The target is a Roadblock/LAMTOR2 domain-containing protein from the TACK group.

Target sequence: MSKVTVTRKKLEELLEDLEKRSDITASALVTRDGLVMASALPKDVDEDAISAMAGMMLGLGNRVGTVLKRGSVEQVIINGRDGFAILTDCGQAVLIALAPSEAKLGILLYEMKETANMVKNMFR

Starting minibinder sequence: MSEIDKEISKLIKKVKEIKEKYEKEIVETGDEELYEALLDEVEEKAEEYLSPEYKGTSSYKFGEMLALILADKLGEELLERAKKKKKQ

Predicted starting complex, target first:
């Protein structure tokens, strides 16, 4: 198994660990251009649809944050009737997570920031 | 967006083009040497696209990693499609 493949499998393990230690039920790491790098998604989640929208939403969030003088976007939160979808800036990548309505948002945001930092630190 | 971030974005788009270049032959043959050639070409383009003045920075290292990881995932997906084709 190549070093690149080992590194990619480690990213998948980080996503699985995030899901195990939190109320997050699905997660993925995608490029800002909407290509999936790693995922821990259930079979019924449309991986390509989520990835295509994630970069656009974070980019729009960054523009909104800049216009409203809130700084560069760190996280975008979708609080829907059936749960949360959370996008966290990971540099040139985006960390995506889904969680049920019962999840505690503060804990979700903290855990996603921790995982995003782990991803970035793997290559510092 | 910083200059290195723009270079990384261009490199990621180039990875998709490189994947398309190899796609048909990999899916038809399942040849792992072509998969390795895809990875080698992405590695070469990373050195071409990312300016040497950024070497040693976390942004350079992260961008190079993203391109290679993406190429690995895309290439493995092509090999999986080749396996399915042989079972049919």
């Amino acid at each position: 198994m190549s070093k690149v493949t080992v590194t990619r499998k480690k990213l998948e393990e980080l996503l699985e660990d995030l899901e195990k230690r939190s109320d997050i039920t699905a997660s993925a790491l995608v490029t800002r251009d909407g290509l999936v790098m790693a995922s821990a998604l259930p079979k019924d989640v449309d991986e390509d649809a989520i990835s295509a929208m994630a970069g656009m939403m974070l980019g729009l969030g960054n523009r909104v944050g800049t216009v409203l003088k809130r700084g560069s976007v760190e996280q975008v939160i979708i609080n829907g009737r059936d749960g949360f979808a959370i996008l966290t800036d990971c540099g040139q990548a985006v960390l995506i997570a889904l969680a049920p309505s019962e999840a505690k948002l503060g804990i979700l945001l903290y855990e996603m920031k921790e995982t995003a930092n782990m991803v970035k630190n793997m290559f510092r | 967006m910083s200059e290195i971030d723009k270079e990384i974005s261009k490199l990621i788009k180039k990875v998709k083009e490189i994947k398309e270049k190899y796609e048909k032959e990999i899916v038809e043959t399942g040849d792992e040497e072509l998969y390795e050639a895809l990875l080698d070409e992405v590695e070469e383009k990373a050195e071409e696209y990312l300016s040497p003045e950024y070497k040693g920075t976390s942004s350079y290292k992260f961008g190079e990693m993203l391109a290679l990881i993406l190429a690995d995932k895309l290439g493995e997906e092509l090999l999986e499609r080749a396996k399915k084709k042989k079972k049919q």

All structures and binding changes here come from a model's predictions for each variant, not from measurement.

The first mutant combines Lys61Leu and Leu68Ile in the binder's third helix, where Lys61 rests against the target's Phe123 and Arg124, and Leu68 against its Val4. The pair is predicted to weaken binding greatly, and the model can no longer place the binder reliably. Losing a positive charge near the target's C-terminus may matter, as may putting a β-branched isoleucine into a helix, but the two effects cannot be separated. The starting design remains the baseline, the best design so far, on which each new mutant is built and against which it is judged.

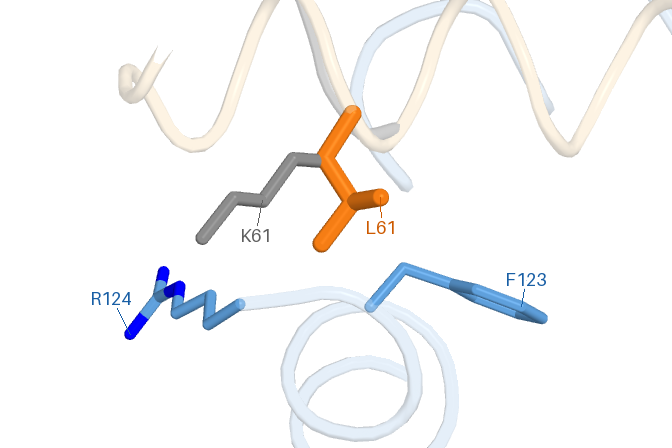
Lys61Leu, overlaid on the earlier design's pose near target Phe123 and Arg124, with the old side chain gray, the new one orange and target residues blue. These views use one predicted model apiece and draw its polar contacts as dashes; the description keeps to bonds found in a majority of the models.

Ser59Thr adds a methyl group to a third-helix residue that has no steady contact with the target. The modelled interaction gets much weaker, and no dependable binding arrangement emerges. The contacts do not explain so large a response, and the edit is dropped.

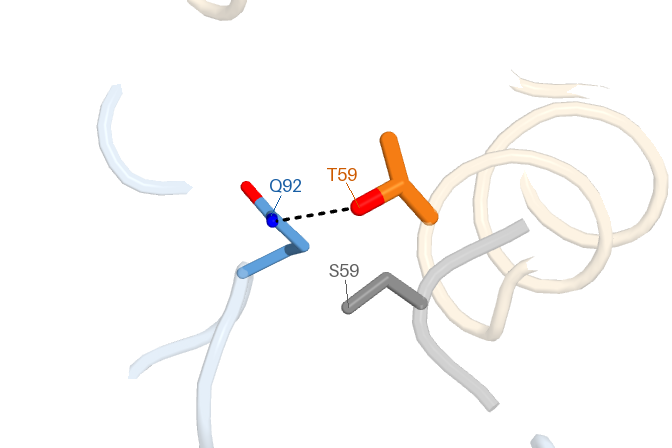
Ser59Thr, shown with target Gln92.

Next come Glu53Lys and Leu70Val. Binder Glu53 sits in a loop without a regular target partner, while Leu70, in the third helix, leans on target Leu35. The result is a large predicted gain, and both edits enter the baseline. Val70 still meets Leu35, and Lys53 finds no partner. In the binder's first helix, Ser9 switches its hydrogen bond from target Gln92 to Asp33, Ile12 reaches target Leu35, and Asp5 loses a backbone hydrogen bond to Gln92. Binder Lys73 also gains a salt bridge to target Glu47, while binder Phe62 leaves target Cys90. The smaller valine may let the helices settle differently, although the loop's charge reversal could also contribute.

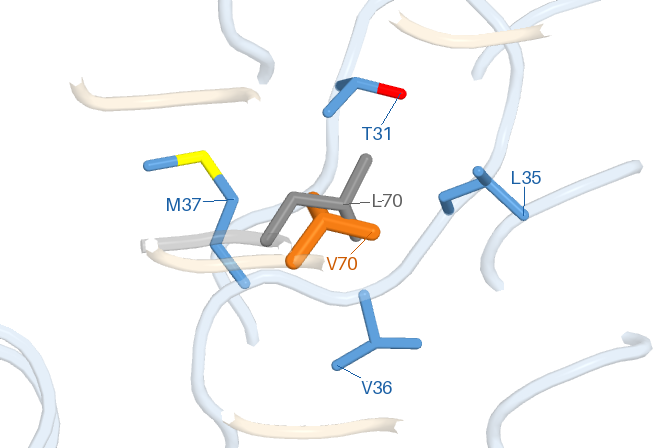
Leu70Val among target Thr31, Leu35, Val36 and Met37.

Ser59Thr is now made on this new baseline, where the serine again lacks a lasting target contact. Predicted binding is essentially unchanged, so serine stays. The threonine does not engage the target either. Set beside its earlier result, this shows that an edit's effect can depend on the rest of the sequence.

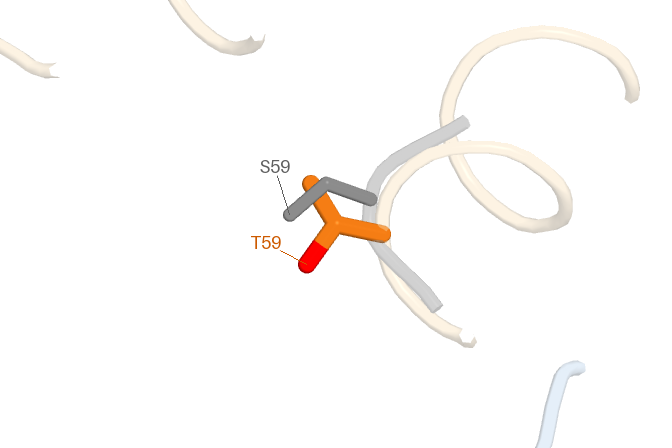
Ser59Thr, with no target residue close enough to draw.

Glu47Lys reverses a charge in the binder's second helix. This glutamate, distinct from the target's own Glu47, has no steady partner across the interface. The edit is expected to reduce affinity and is not kept. The lysine has no such partner either, so direct contacts offer no explanation; altered charge balance within the binder is one possibility.

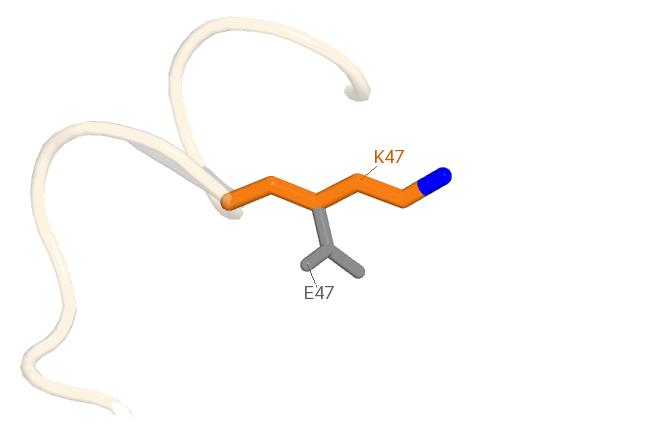
Binder Glu47Lys, with no target residue within drawing range.

Lys13Gly and Ile69Pro alter two binder helices at once. Lys13, in the first, only grazes target Asp33, whereas Ile69, in the third, nestles among target Arg8, Leu11, Met37 and Phe123. A severe predicted loss follows, leaving the binder's placement uncertain. Both replacements tend to destabilize helices: glycine adds flexibility, and proline lacks the amide hydrogen needed for a helical hydrogen bond. Proline in the middle of the interface is the likelier cause, though it is not tested alone.

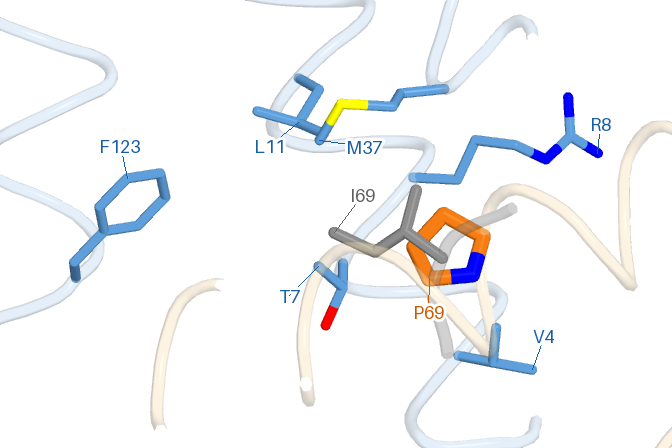
Ile69Pro among target Val4, Thr7, Arg8, Leu11, Met37 and Phe123.

Lys61Asp replaces a binder lysine that lies along target Phe123 and Arg124 and hydrogen bonds to the backbone of the latter. This edit is predicted to weaken binding. Asp61 holds no steady target contact, and binder Ile12 slips away from target Asp33. Aspartate is probably too short to reach, cannot donate the same hydrogen bond, and may be repelled by the carboxylate that ends the target chain at Arg124.

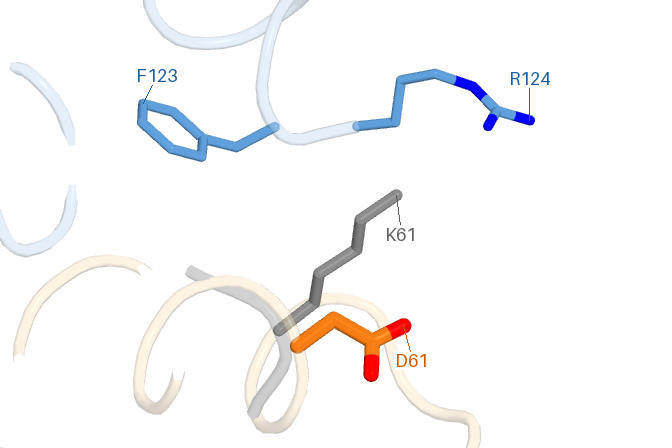
Lys61Asp beside target Phe123 and Arg124.

Phe62Thr and Met65Val shrink two side chains on the binder's third helix. Phe62 touches target Gly91, Gln92 and Phe123, and Met65 touches target Thr7 and Phe123. With both edits, the modelled interaction gets weaker. Thr62 retains Gln92 and Phe123, and Val65 only Phe123; binder Leu66 picks up Phe123, while binder Ile12 loses target Asp33. The two short, β-branched residues probably cover this surface less well and suit a helix less, but neither can be singled out.

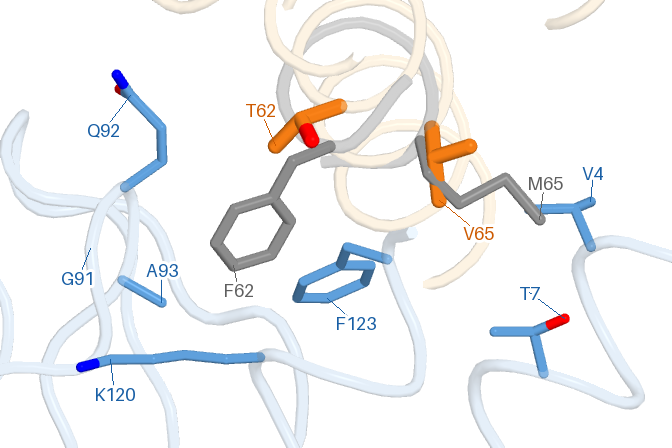
Phe62Thr and Met65Val with target Val4, Thr7, Gly91, Gln92, Ala93, Lys120 and Phe123.

In the binder's first helix, Asp5Lys replaces a residue that both touches and hydrogen bonds to target Gln92. Affinity is expected to fall. Lys5 still lies against Gln92, but the hydrogen bond is gone, suggesting that an acceptor is useful here. A negative charge also generally suits the start of a helix better than a positive one.

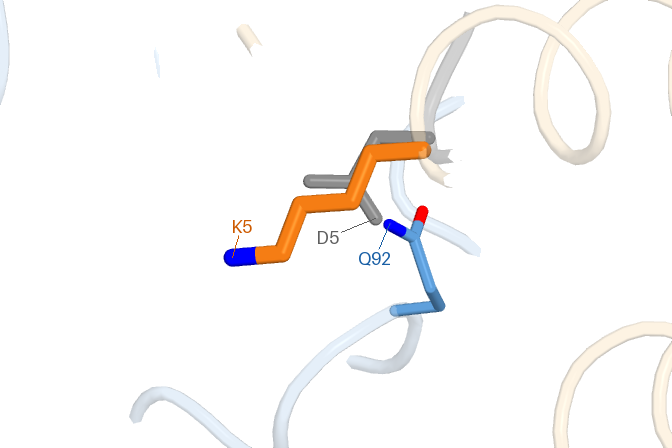
Asp5Lys next to target Gln92.

Met65Phe and Ile69Phe put aromatic rings on neighboring turns of the binder's third helix. Met65 contacts target Thr7 and Phe123, and Ile69 sits among target Arg8, Leu11, Met37 and Phe123. The mutant is predicted to weaken binding sharply, and it yields no trustworthy complex. Two rigid rings may crowd this patch, since a hydrophobic surface still requires the right size and shape.

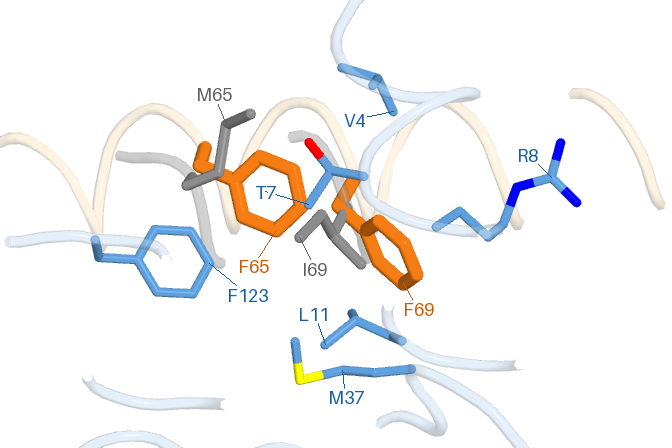
Ile69Phe and Met65Phe with target Val4, Thr7, Arg8, Leu11, Met37 and Phe123.

Farther along that helix, Asp72Leu and Glu76Gln neutralize two acids. Asp72 touches target Val4 and Thr5, hydrogen bonds to Thr5 and forms a salt bridge with target Arg8; Glu76 pairs with target Arg8 and Lys9. The predicted loss is large, and the binder has no reliable position. The acids likely complement the positive face of the target's first helix. Glutamine keeps some hydrogen-bonding ability, but neither replacement can form a salt bridge.

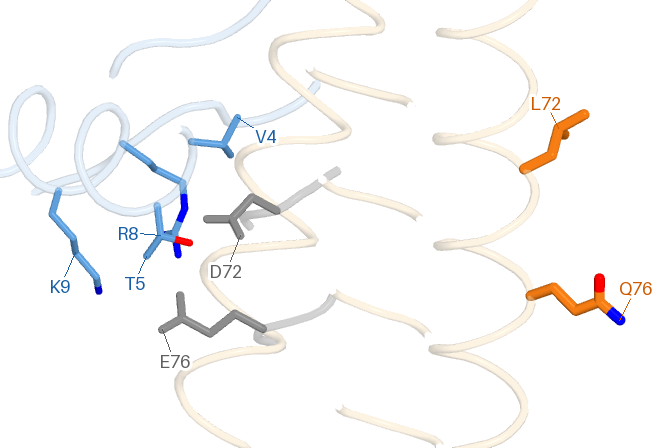
Asp72Leu and Glu76Gln, overlaid on the earlier design's pose, with target Val4, Thr5, Arg8 and Lys9.

Leu66Met changes a third-helix residue that rests on target Met37 and Gln92. It is predicted to strengthen binding and joins the baseline. Met66 keeps both partners and also reaches target Thr31. Its longer, unbranched chain probably follows the surface more closely while remaining hydrophobic and comfortable in a helix.

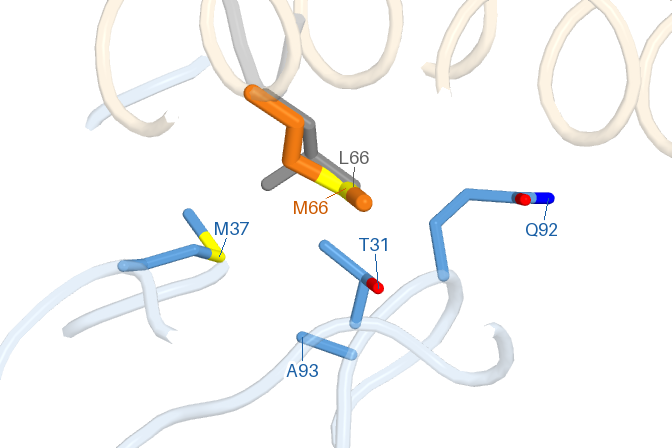
Leu66Met with target Thr31, Met37, Gln92 and Ala93.

Asp40Glu and Glu77Asp change the lengths of two binder acids. Asp40, in the second helix, has no regular target contact, and Glu77, in the third, lies near the similarly charged target Glu47. The modelled interaction stays about the same, and neither edit is retained. Glu40 gains no partner and Asp77 remains close to that glutamate, so any repulsion presumably persists.

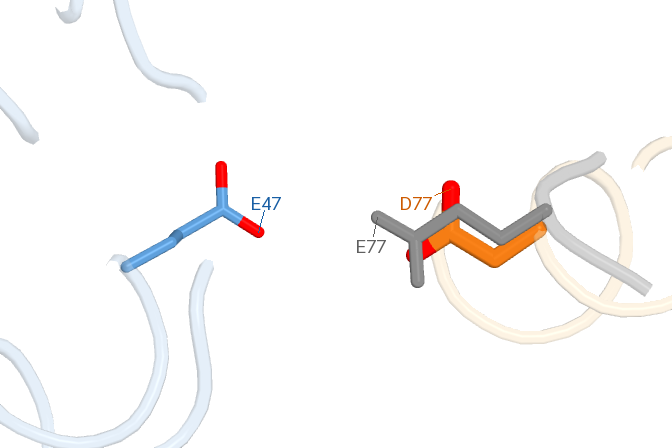
Glu77Asp near target Glu47.

The next mutant pairs Ser59Thr with Met65Glu. In the current baseline, binder Ser59 has no steady partner and Met65 touches only target Phe123. Together the edits are expected to enhance affinity, and both are carried forward. Thr59 now meets target Gln92, Glu65 still lies against Phe123, and binder Leu68 parts from target Val4. The threonine's new contact may help, or glutamate may preserve packing with its carbon stem while offering a charged tip to water. Threonine brings no predicted gain in earlier backgrounds, but neither edit is isolated in this one.

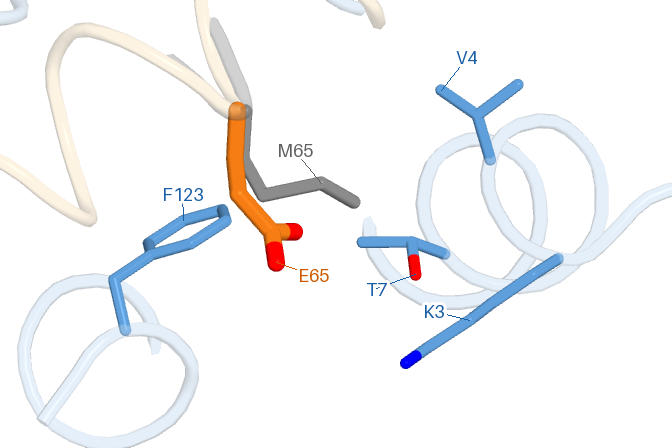
Met65Glu with target Lys3, Val4, Thr7 and Phe123.

Ser58Tyr and Lys73Asn both fall in the binder's third helix. Ser58 just brushes target Phe123 and Arg124, while Lys73 lies against target Arg8 and Val36 and forms a salt bridge with target Glu47. The modelled interaction becomes far weaker. Tyr58 spreads over target Lys120, Phe123 and Arg124, and Asn73 touches Arg8 and hydrogen bonds to the Val36 backbone. Binder Leu68 regains target Val4, and binder Thr59 loses target Gln92. The new contacts may fail to make up for the missing salt bridge, though the bulky tyrosine could carry its own cost.

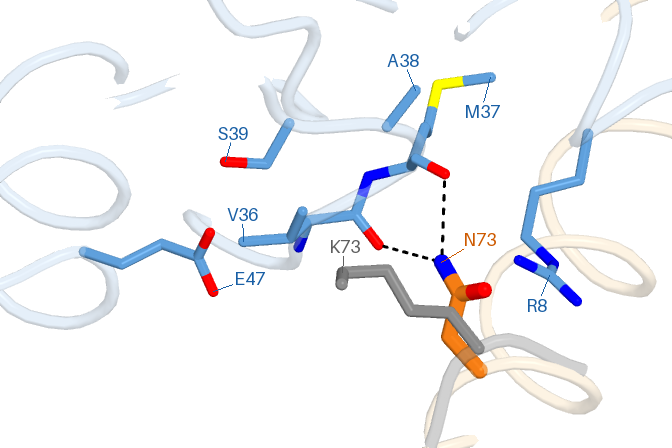
Lys73Asn with target Arg8, Val36, Met37, Ala38, Ser39 and Glu47.

Ile8Val trims one carbon from a first-helix binder residue that presses on target Gln92. Affinity is expected to drop steeply. Val8 still touches Gln92, but other contacts shift: binder Ser9 loses its hydrogen bond to target Asp33, Thr59 leaves Gln92, and binder Phe62 trades target Gly91 for Met37. Binder Lys16 gains a hydrogen bond to the Asp33 backbone, and Leu68 returns to target Val4. Isoleucine may act as a spacer that sets how both helices sit.

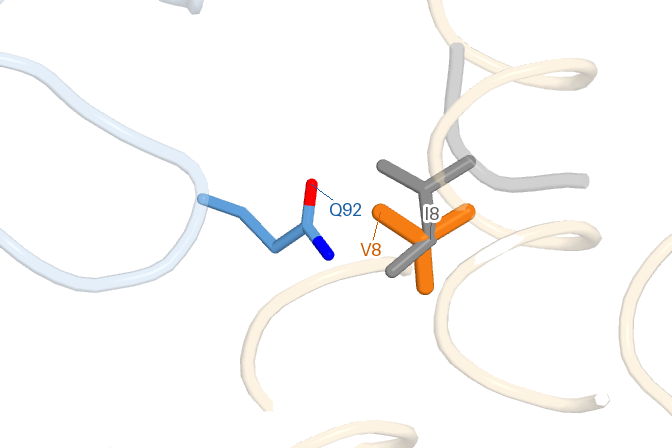
Ile8Val beside target Gln92.

Lys61Asp is then combined with Ile69Arg. Binder Lys61 touches target Phe123 and hydrogen bonds to the backbone of target Arg124, and Ile69 is surrounded by target Val4, Arg8, Leu11, Met37 and Phe123. The outcome is a large predicted loss, with no reliable docked arrangement. Asp61 is already unfavorable alone on an earlier baseline, and Arg69 probably adds to the cost by pushing a positive charge into a largely nonpolar patch beside Arg8.

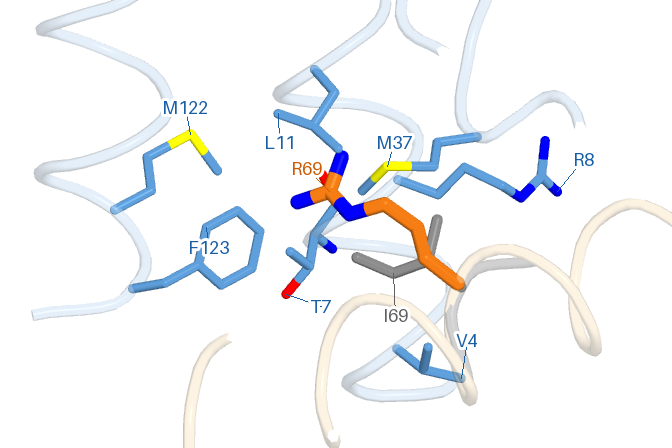
Ile69Arg, overlaid on the earlier design's pose, with target Val4, Thr7, Arg8, Leu11, Met37, Met122 and Phe123.

Lys73Met puts an uncharged chain of similar shape where the binder's lysine touches target Arg8 and Val36 and pairs with target Glu47. It is predicted to weaken binding considerably. Met73 keeps Arg8 and Val36 but has no salt bridge. Binder Ile69 loses target Leu11, Leu68 regains target Val4, and binder Glu77 is no longer close to target Glu47. Because the local packing survives, and the Asn73 mutant also lacks the bridge, the positive charge is the likely requirement.

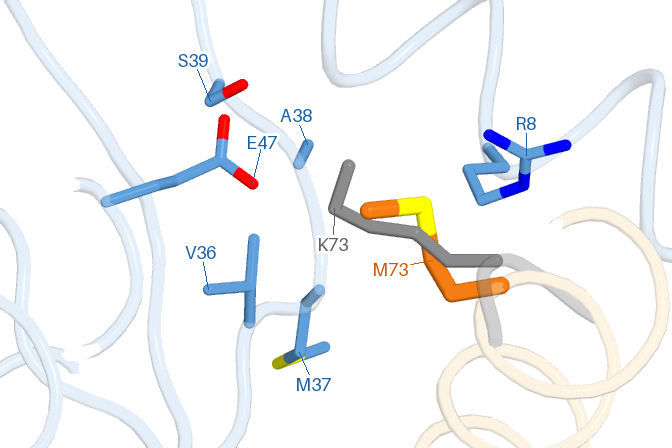
Lys73Met with target Arg8, Val36, Met37, Ala38, Ser39 and Glu47.

The best design overall carries Glu53Lys, Ser59Thr, Met65Glu, Leu66Met and Leu70Val. It is predicted to bind far more strongly than the starting design, and its interface is modelled with confidence.

Final sequence: MSEIDKEISKLIKKVKEIKEKYEKEIVETGDEELYEALLDEVEEKAEEYLSPKYKGTSTYKFGEEMALIVADKLGEELLERAKKKKKQ

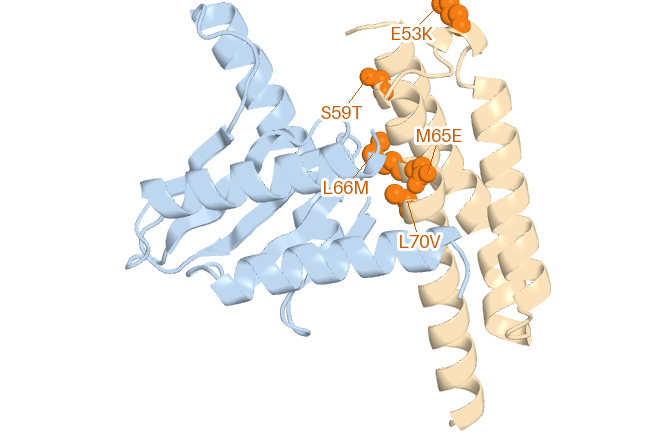
The whole final complex, with the target pale blue, the binder pale orange and the side chains that differ from the start as orange spheres.

Against this target, the predictions favor a binder whose third helix presents a closely fitted hydrophobic strip. Ile69 sits at its center against target Leu11, Met37 and Phe123, accompanied by an aromatic Phe62 and a flexible Met66 that reaches target Thr31. A compact Val70 over target Leu35 and Met37 is favored together with Lys53, and Thr59 together with Glu65, though only as pairs.

Around that strip, the predictions favor complementary charges: binder Lys61 at the target's C-terminal Arg124, acidic Asp72 and Glu76 facing target Arg8, and Lys73 reaching target Glu47. On the binder's first helix, they favor a hydrogen-bond acceptor at position 5 and the full bulk of Ile8, both against target Gln92, with Ser9 and Ile12 engaging the target's Asp33 loop.

They disfavor removing or reversing those charges and shortening Ile8. Judging from combined edits, it also seems best to avoid shrinking positions 62 and 65 together, or placing proline, arginine or an aromatic ring at position 69.